# A helical minibinder on a nicotinate-nucleotide adenylyltransferase

The surface covered by this binder belongs to a probable nicotinate-nucleotide adenylyltransferase from Gammaproteobacteria. It is built largely from loops, with contributions from neighboring helices, and it mixes aromatic and small nonpolar side chains with exposed backbone and several arginines.

Target sequence: MLHVLLGGTFDPVHNGHLRMAVELHELLDGARIHLMPCHRPPHREQPGASGMDRLTMLKAGVASEPGLCVDERELSQDRVSYTAETLRQFRREQGNEAPLAIVTGSDAFNSFDQWREWMQIPQLAHIIVVNRPGYPLAPGEGAAKLLSERSVDSPEALLTAPHGTILSLELPLLDIAATDIRSRVSSEHSIRYLVPDPVWRHIHETGLYGPNTG

Starting binder, 74 residues: MREEFKQELLDAMKEFKEQFLRDKAEEYRNMSEEEFRDVLEGQLREYLDMLKKDYPALSNEEHEEVGKEVMKEL

Predicted starting complex, target first:
Amino acid sequence: MLHVLLGGTFDPVHNGHLRMAVELHELLDGARIHLMPCHRPPHREQPGASGMDRLTMLKAGVASEPGLCVDERELSQDRVSYTAETLRQFRREQGNEAPLAIVTGSDAFNSFDQWREWMQIPQLAHIIVVNRPGYPLAPGEGAAKLLSERSVDSPEALLTAPHGTILSLELPLLDIAATDIRSRVSSEHSIRYLVPDPVWRHIHETGLYGPNTG
Amino acid sequence: MREEFKQELLDAMKEFKEQFLRDKAEEYRNMSEEEFRDVLEGQLREYLDMLKKDYPALSNEEHEEVGKEVMKEL
């Protein structure tokens, strides 16, 4: 079974995130999609959801959706992590033979050769590059070399090998941003249909992102 | 948006720097100043690439400018 790590802030999780996760699950022959919230430092002067609130909303949004799960590992460490370290932790838990992939956008992949320990990542996982409109795939020299050496044309390579390939995908994505959701709540505008109802309910019941009365 | 993005990135990088100096003190003592800057830059690059997805109203150029500003303040 292929495992796919989909990292993000999820502040809050929204239908853009969940739509992408479902598309990946279907395209990759029922791969298990791990939605993995990153560590974010709390700000005393700037409102934002705590790690626990983001986790609660993410679990509520994923609910019982087939093939999707929430992965808490980066939040439970109480420290800042980076992709290579997270992948090594996954390998310690799941072994070296399980097919594993990370997901990144074309914009982020363009600077992949500047990521911490970036050359180790293909030794640990496949890379799925999701092309975004307006962000053409134009990688820096090191990332371009990786792409030329490791590119594959179909998902089958990711299902049979534990790591080492790069797959570029076009997905029908929803154009939803977490900052827009937070802005709408603070302006007392509706976020219905931008997030799942349980996520909307959590935001409403807790007062997250609401107007600052300071 | 730009100031919110910058503050979030700066706070994350300050936490990382403090954590690294505390938890990796021996590794830090064995580093050149340039090597330590490389560690900070690699971490910043990953954070920047993840967090900018939440700030789509900013251009790629604005994202990169903020990253450089944050590095100068570390």
């Amino acid at each position: 079974m292929l495992h796919v790590l989909l990292g993000g802030t999820f502040d809050p999780v929204h239908n853009g995130h969940l739509r992408m996760a479902v598309e990946l699950h279907e395209l990759l022959d029922g791969a298990r999609i791990h939605l993995m919230p990153c560590h974010r430092p709390p700000h005393r002067e700037q409102p934002g959801a705590s790690g626990m609130d983001r986790l609660t909303m993410l679990k509520a949004g994923v609910a019982s959706e087939p093939g999707l799960c929430v992965d808490e590992r980066e939040l439970s460490q109480d420290r800042v992590s980076y992709t290579a370290e997270t992948l090594r932790q996954f390998r310690r838990e799941q072994g070296n033979e399980a097919p594993l992939a990370i997901v990144t956008g074309s914009d982020a992949f363009n600077s992949f050769d500047q990521w911490r320990e970036w050359m180790q990542i293909p030794q640990l996982a496949h890379i799925i590059v999701v092309n975004r409109p307006g962000y053409p795939l134009a990688p820096g020299e090191g990332a371009a070399k990786l792409l030329s050496e490791r590119s594959v044309d179909s998902p089958e390579a990711l299902l049979t090998a534990p790591h080492g390939t790069i797959l570029s995908l076009e997905l029908p994505l929803l154009d939803i941003a977490a900052t827009d959701i937070r802005s709408r709540v603070s302006s007392e505008h509706s976020i219905r249909y931008l997030v799942p109802d349980p996520v909307w309910r959590h935001i409403h019941e807790t007062g997250l992102y609401g107007p600052n009365t300071g | 948006m730009r100031e919110e993005f910058k503050q979030e990135l700066l706070d994350a990088m300050k936490e990382f720097k403090e954590q690294f100096l505390r938890d990796k003190a021996e590794e830090y003592r064995n580093m050149s100043e340039e090597e330590f800057r490389d560690v900070l830059e690699g971490q910043l690059r990953e954070y920047l690439d993840m967090l900018k997805k939440d700030y789509p109203a900013l251009s790629n150029e604005e994202h990169e400018e903020v990253g450089k500003e944050v590095m100068k303040e570390l």

In the starting complex, binder helix 1 lay across the target loops carrying Pro41 and Val80. Helix 3 ran past target Trp115 and Thr83 toward Thr9, and the following loop and helix 4 reached target Ala177 and Tyr135. All complexes here were modeled, and every binding outcome is a prediction drawn from them rather than a measurement. Each trial made one swap in the baseline, the best design up to that point.

## The region around target Arg132 and Tyr135

Trial 1 made the swap Pro56Arg in the loop after binder helix 3, and predicted affinity increased. Proline had rested against target Ala177, whereas arginine formed a salt bridge with target Asp175. A long, positive side chain suits that acidic neighbor, but the pose also shifted, so the bridge may be only part of the explanation. In helix 1, for example, binder Glu15 exchanged a hydrogen bond to target His39 for one to the backbone of target Arg44. Arg56 was carried forward.

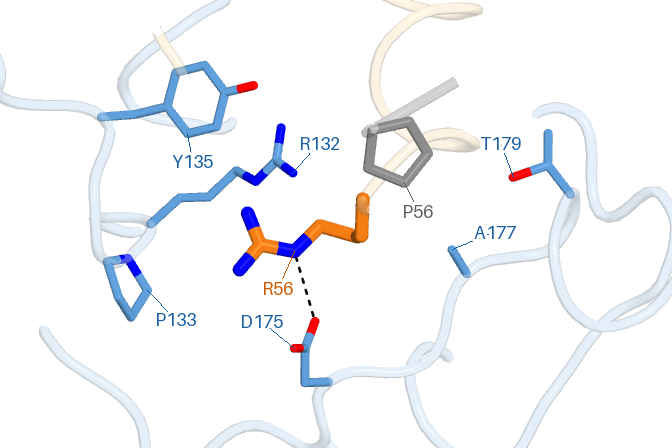
Pro56Arg, with the old side chain in gray, the new one in orange, and target residues including Arg132, Asp175 and Ala177 in blue. Here and below, any dashes link polar atoms that lie close in one sampled model; the text goes by what most predictions agree on, which may be fewer bonds.

In trial 2, Lys52Gln in helix 3 was predicted to bind far worse. The lysine had only grazed target Arg132, yet with glutamine the binder could not be placed reliably. So faint a contact does not explain a loss this large. Lys52 stayed.

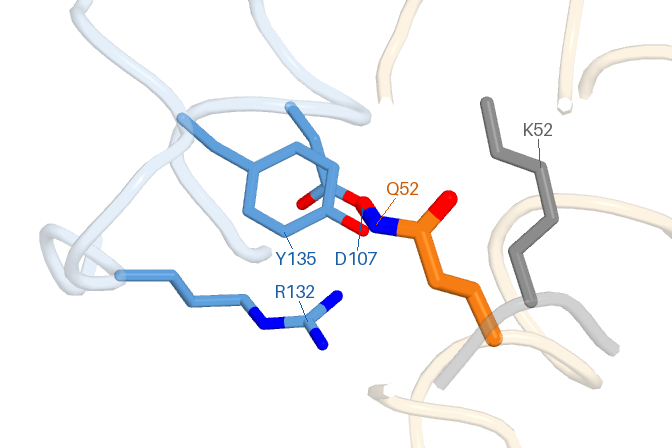
Lys52Gln beside target Asp107, Arg132 and Tyr135.

Trial 3, His63Ala in helix 4, left predicted affinity about the same. Histidine had leaned on target Tyr135 and hydrogen-bonded to it, while alanine hardly reached the ring. That interaction apparently added little, and the baseline kept His63.

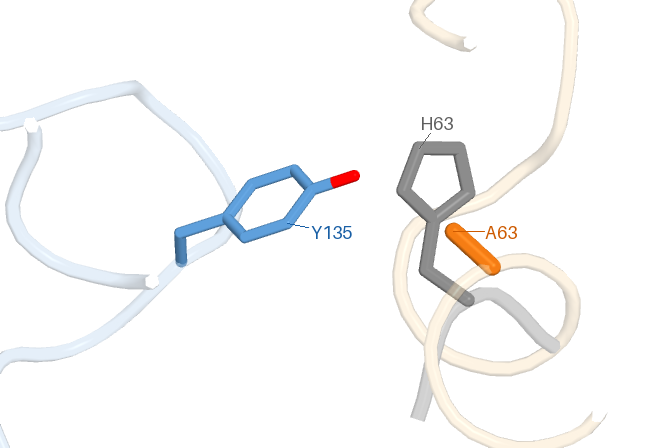
His63Ala next to target Tyr135.

## Along binder helix 3

Trial 4 introduced Met50Glu, with a large predicted loss. Methionine had nestled against target Gly8 and Cys38, and the glutamate variant had no dependable pose. This spot probably suits a flexible nonpolar chain, since a carboxylate would have to shed water without an evident charged partner. The swap was dropped.

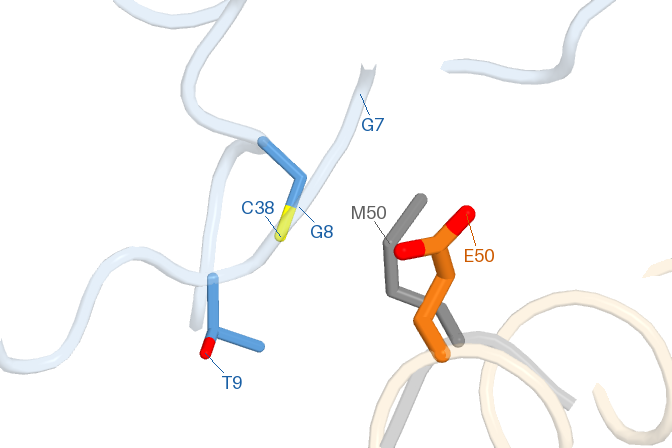
Met50Glu laid onto the baseline pose, with target Gly7, Gly8, Thr9 and Cys38.

Glu46His, in trial 5, underperformed badly in silico. Glutamate had fitted against target Tyr82, Thr83 and Trp115, hydrogen-bonding to both the side chain and the backbone of Thr83. With histidine, no convincing complex emerged. A carboxylate can accept several hydrogen bonds at once, an arrangement that an imidazole ring presumably could not reproduce here. Glu46 was retained.

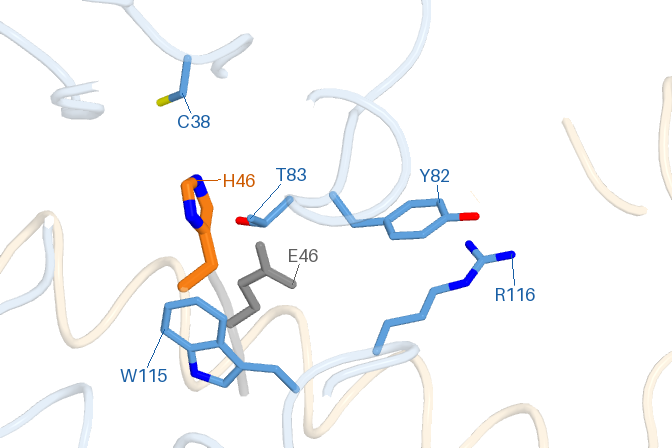
Glu46His superimposed on the baseline pose among target Tyr82, Thr83, Trp115 and Arg116.

Trial 6 tested Gly42Asp, which was expected to be a much weaker binder. Glycine had made only glancing contact with target Gln114, Trp115 and Arg116, and the variant's placement was uncertain. Having no side chain may be what lets the helix approach this stretch closely, although aspartate's charge could also have been at fault. Gly42 remained.

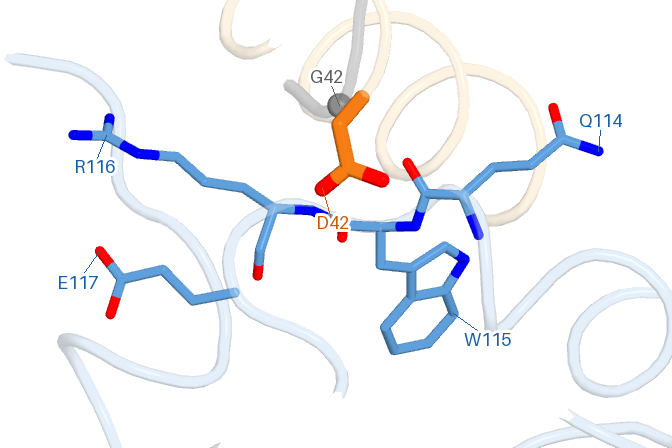
Gly42Asp laid onto the baseline pose near target Gln114, Trp115, Arg116 and Glu117.

With Arg45Asn in trial 7, predicted affinity decreased sharply. Arginine had stretched along target Ser111 and Gln114 and hydrogen-bonded to the latter. The variant lacked a trustworthy pose, plausibly because asparagine is too short to cover that surface and is also a poorer helix former. The baseline kept Arg45.

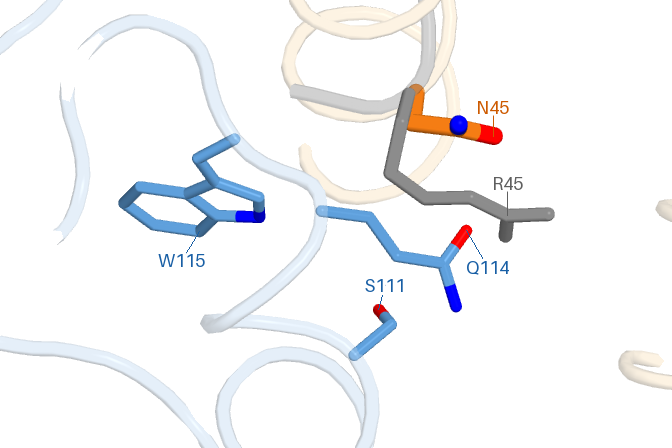
Arg45Asn overlaid on the baseline pose, with target Ser111, Gln114 and Trp115.

Trial 8 tested Lys53Ala, which outperformed the baseline in silico. Lysine had hydrogen-bonded to the backbone of target Gly7, while alanine made no persistent target contact. Nearby, binder Met50 came against target Thr9 and the backbone of binder Leu58 bonded to target Tyr135, though hydrogen bonds to the backbones of target Arg44 and Ala178 were lost. Confining and dehydrating the lysine may have cost more than its bond repaid, and alanine also favors a helix. Ala53 joined Arg56 in the baseline.

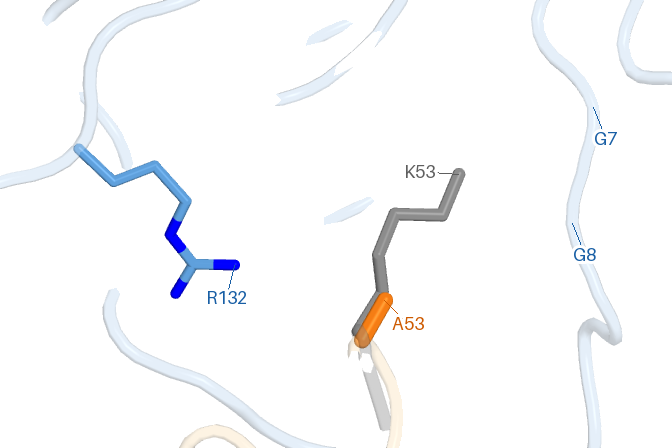
Lys53Ala near target Gly7, Gly8 and Arg132.

Glu41Gln, in trial 9, made no appreciable difference to predicted binding. Both side chains merely brushed target Gln114, suggesting that the charge at this peripheral position mattered little. The swap was not kept.

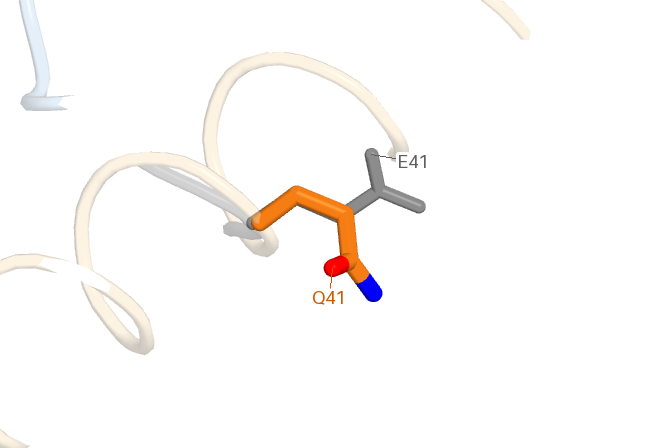
Glu41Gln, with no target residue close enough to be drawn.

In trial 10, Asp54Leu at the end of helix 3 brought a large predicted loss. Aspartate had hydrogen-bonded to target Thr9, touched target Ala178 and formed a salt bridge with target Arg182, while its backbone bonded to target Thr179. The leucine variant could not be positioned with confidence. Leucine offers neither a charge nor a side-chain hydrogen bond, which likely made it a poor match for this polar site. Asp54 stayed.

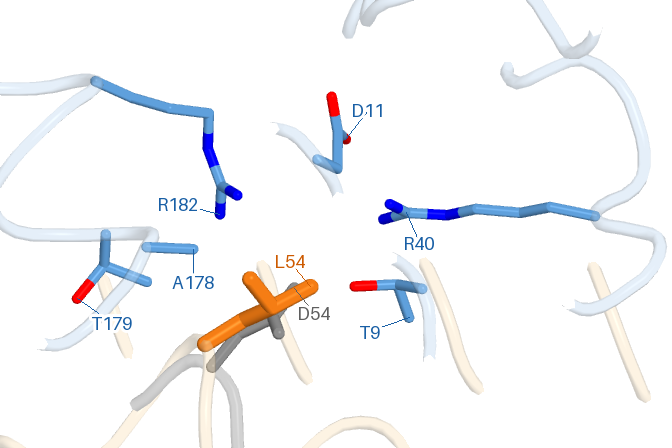
Asp54Leu laid onto the baseline pose, with target residues including Thr9, Ala178, Thr179 and Arg182.

## Binder helix 1 and the facing loops

Trial 11 made the swap Asp23Glu, and predicted affinity held roughly steady. Either acid lay against target Arg79 and hydrogen-bonded to the backbone of target Val80, so the extra methylene seemed easily accommodated. Binder Gln19 gained a hydrogen bond to target His39 without evident benefit, and Asp23 was retained.

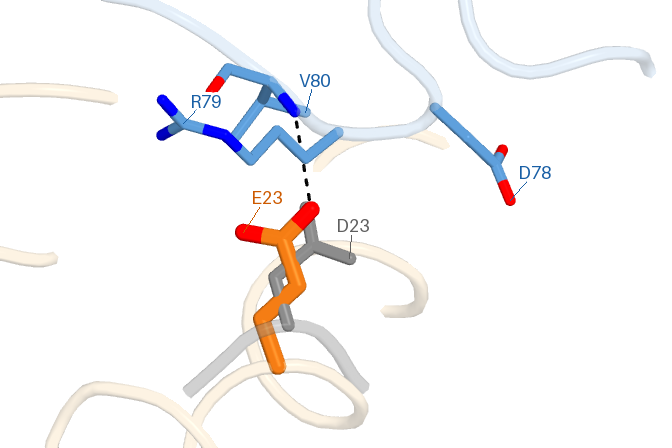
Asp23Glu beside target Asp78, Arg79 and Val80.

Ala12Tyr, in trial 12, was predicted to bind better. Alanine had scarcely reached target Arg40 and His43, whereas tyrosine settled against target Val80 and hydrogen-bonded to the backbone of target Ser81. The pose shifted as well: binder Glu8 gained a salt bridge to target Arg40 and binder Glu15 engaged target His39 and Pro41, while binder Gln19, Phe20 and Asp23 each gave up a contact. A ring tipped with a hydroxyl seems well suited to a loop that presents nonpolar surface beside exposed backbone. Tyr12 entered the baseline.

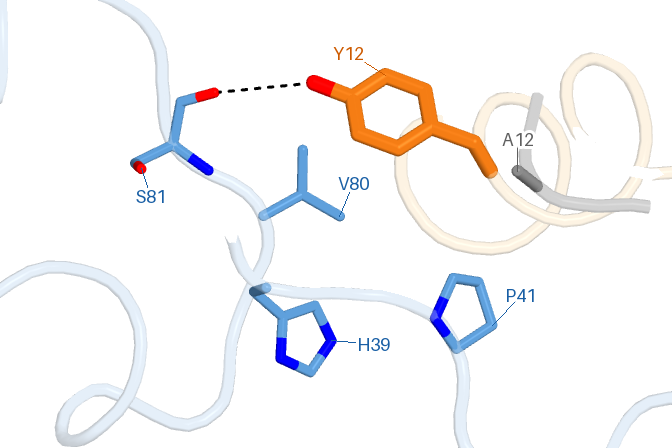
Ala12Tyr, with the old binder laid onto the new pose near target His39, Pro41, Val80 and Ser81.

Trial 13 changed the same position with Tyr12Met, and the variant was expected to be a far weaker binder. Methionine lost the contacts with target Val80 and Ser81 and only skimmed target Arg40. The pose moved again, undoing the contacts that binder Glu8 and Glu15 had just gained. Since both alanine and methionine fell short of tyrosine, nonpolar character alone appeared insufficient, although the roles of ring and hydroxyl were not separated. Tyr12 remained.

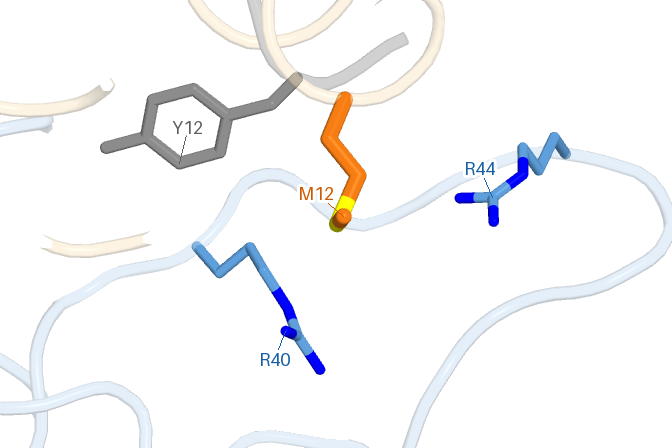
Tyr12Met, with the old binder laid onto the new pose beside target Arg40 and Arg44.

In trial 14, Glu4Asp performed on a par with the baseline in silico. Glutamate had formed a salt bridge with target Arg182, and the shorter aspartate held no lasting contact. The bridge was apparently dispensable, perhaps because binder Glu8 also paired with that arginine. Glu4 was kept.

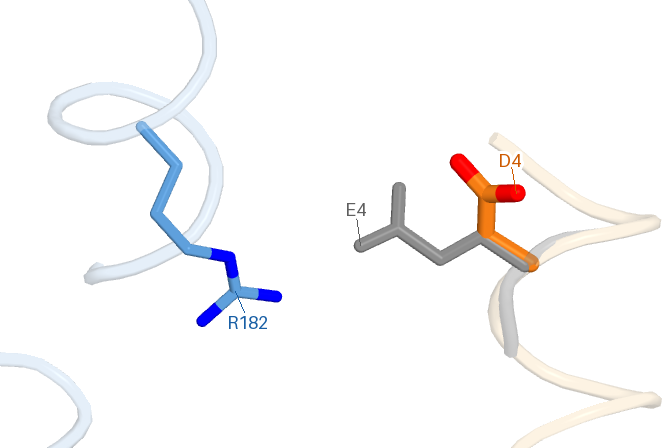
Glu4Asp near target Arg182.

Trial 15 introduced Asp11Ile, leaving predicted binding essentially unchanged. The binder's aspartate had contacted target Pro41 and formed a salt bridge with target Arg44, while isoleucine rested on target His43, Glu45 and Gln46. Other contacts were both gained and lost, and the exchanges seem to have canceled out. The swap was not carried forward.

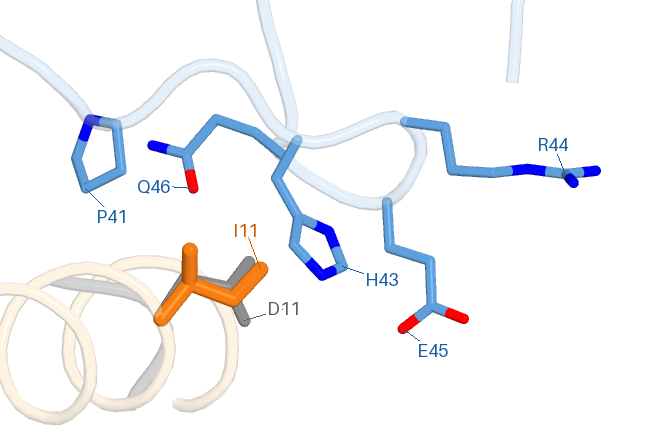
Asp11Ile among target Pro41, His43, Arg44, Glu45 and Gln46.

## The interface as a whole

The best design was the one from trial 12, combining Ala12Tyr, Lys53Ala and Pro56Arg. It was predicted to bind far better than the start, and its interface was modeled with confidence.

Final binder: MREEFKQELLDYMKEFKEQFLRDKAEEYRNMSEEEFRDVLEGQLREYLDMLKADYRALSNEEHEEVGKEVMKEL

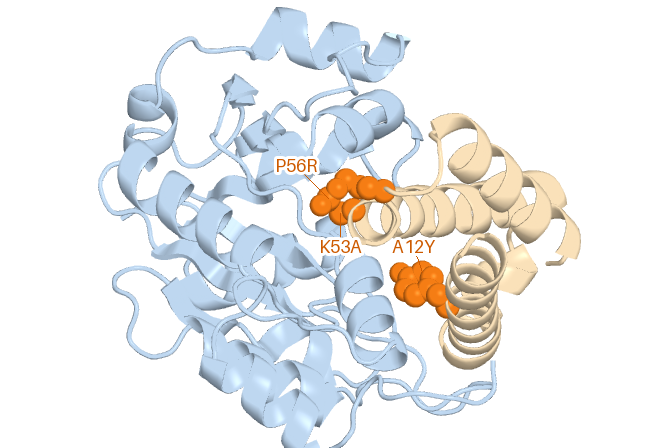
The whole final complex, with the target in pale blue, the binder in pale orange, and the side chains that differ from the start as orange spheres.

For this target, the predictions favor a binder anchored through helix 3. That means a carboxylate at position 46 for target Thr83, a nonpolar chain at 50 for target Gly8 and Cys38, and aspartate at 54 for target Thr9, supported by a long arginine at 45 along target Ser111 and Gln114. They also favor little bulk at 42 and 53, and lysine over glutamine at 52, though the reason for that is unclear. On either side of this helix, the preferred residues are tyrosine at 12, reaching target Val80 and Ser81, and arginine at 56, facing target Asp175.

Binder positions 4, 11, 23, 41 and 63 each tolerated the one alternative tried, even where a salt bridge or hydrogen bond disappeared. The predictions argue against placing an acid at 42 or 50, removing the carboxylate at 46 or 54, shortening Arg45, or trading Tyr12 for a small or flexible nonpolar side chain.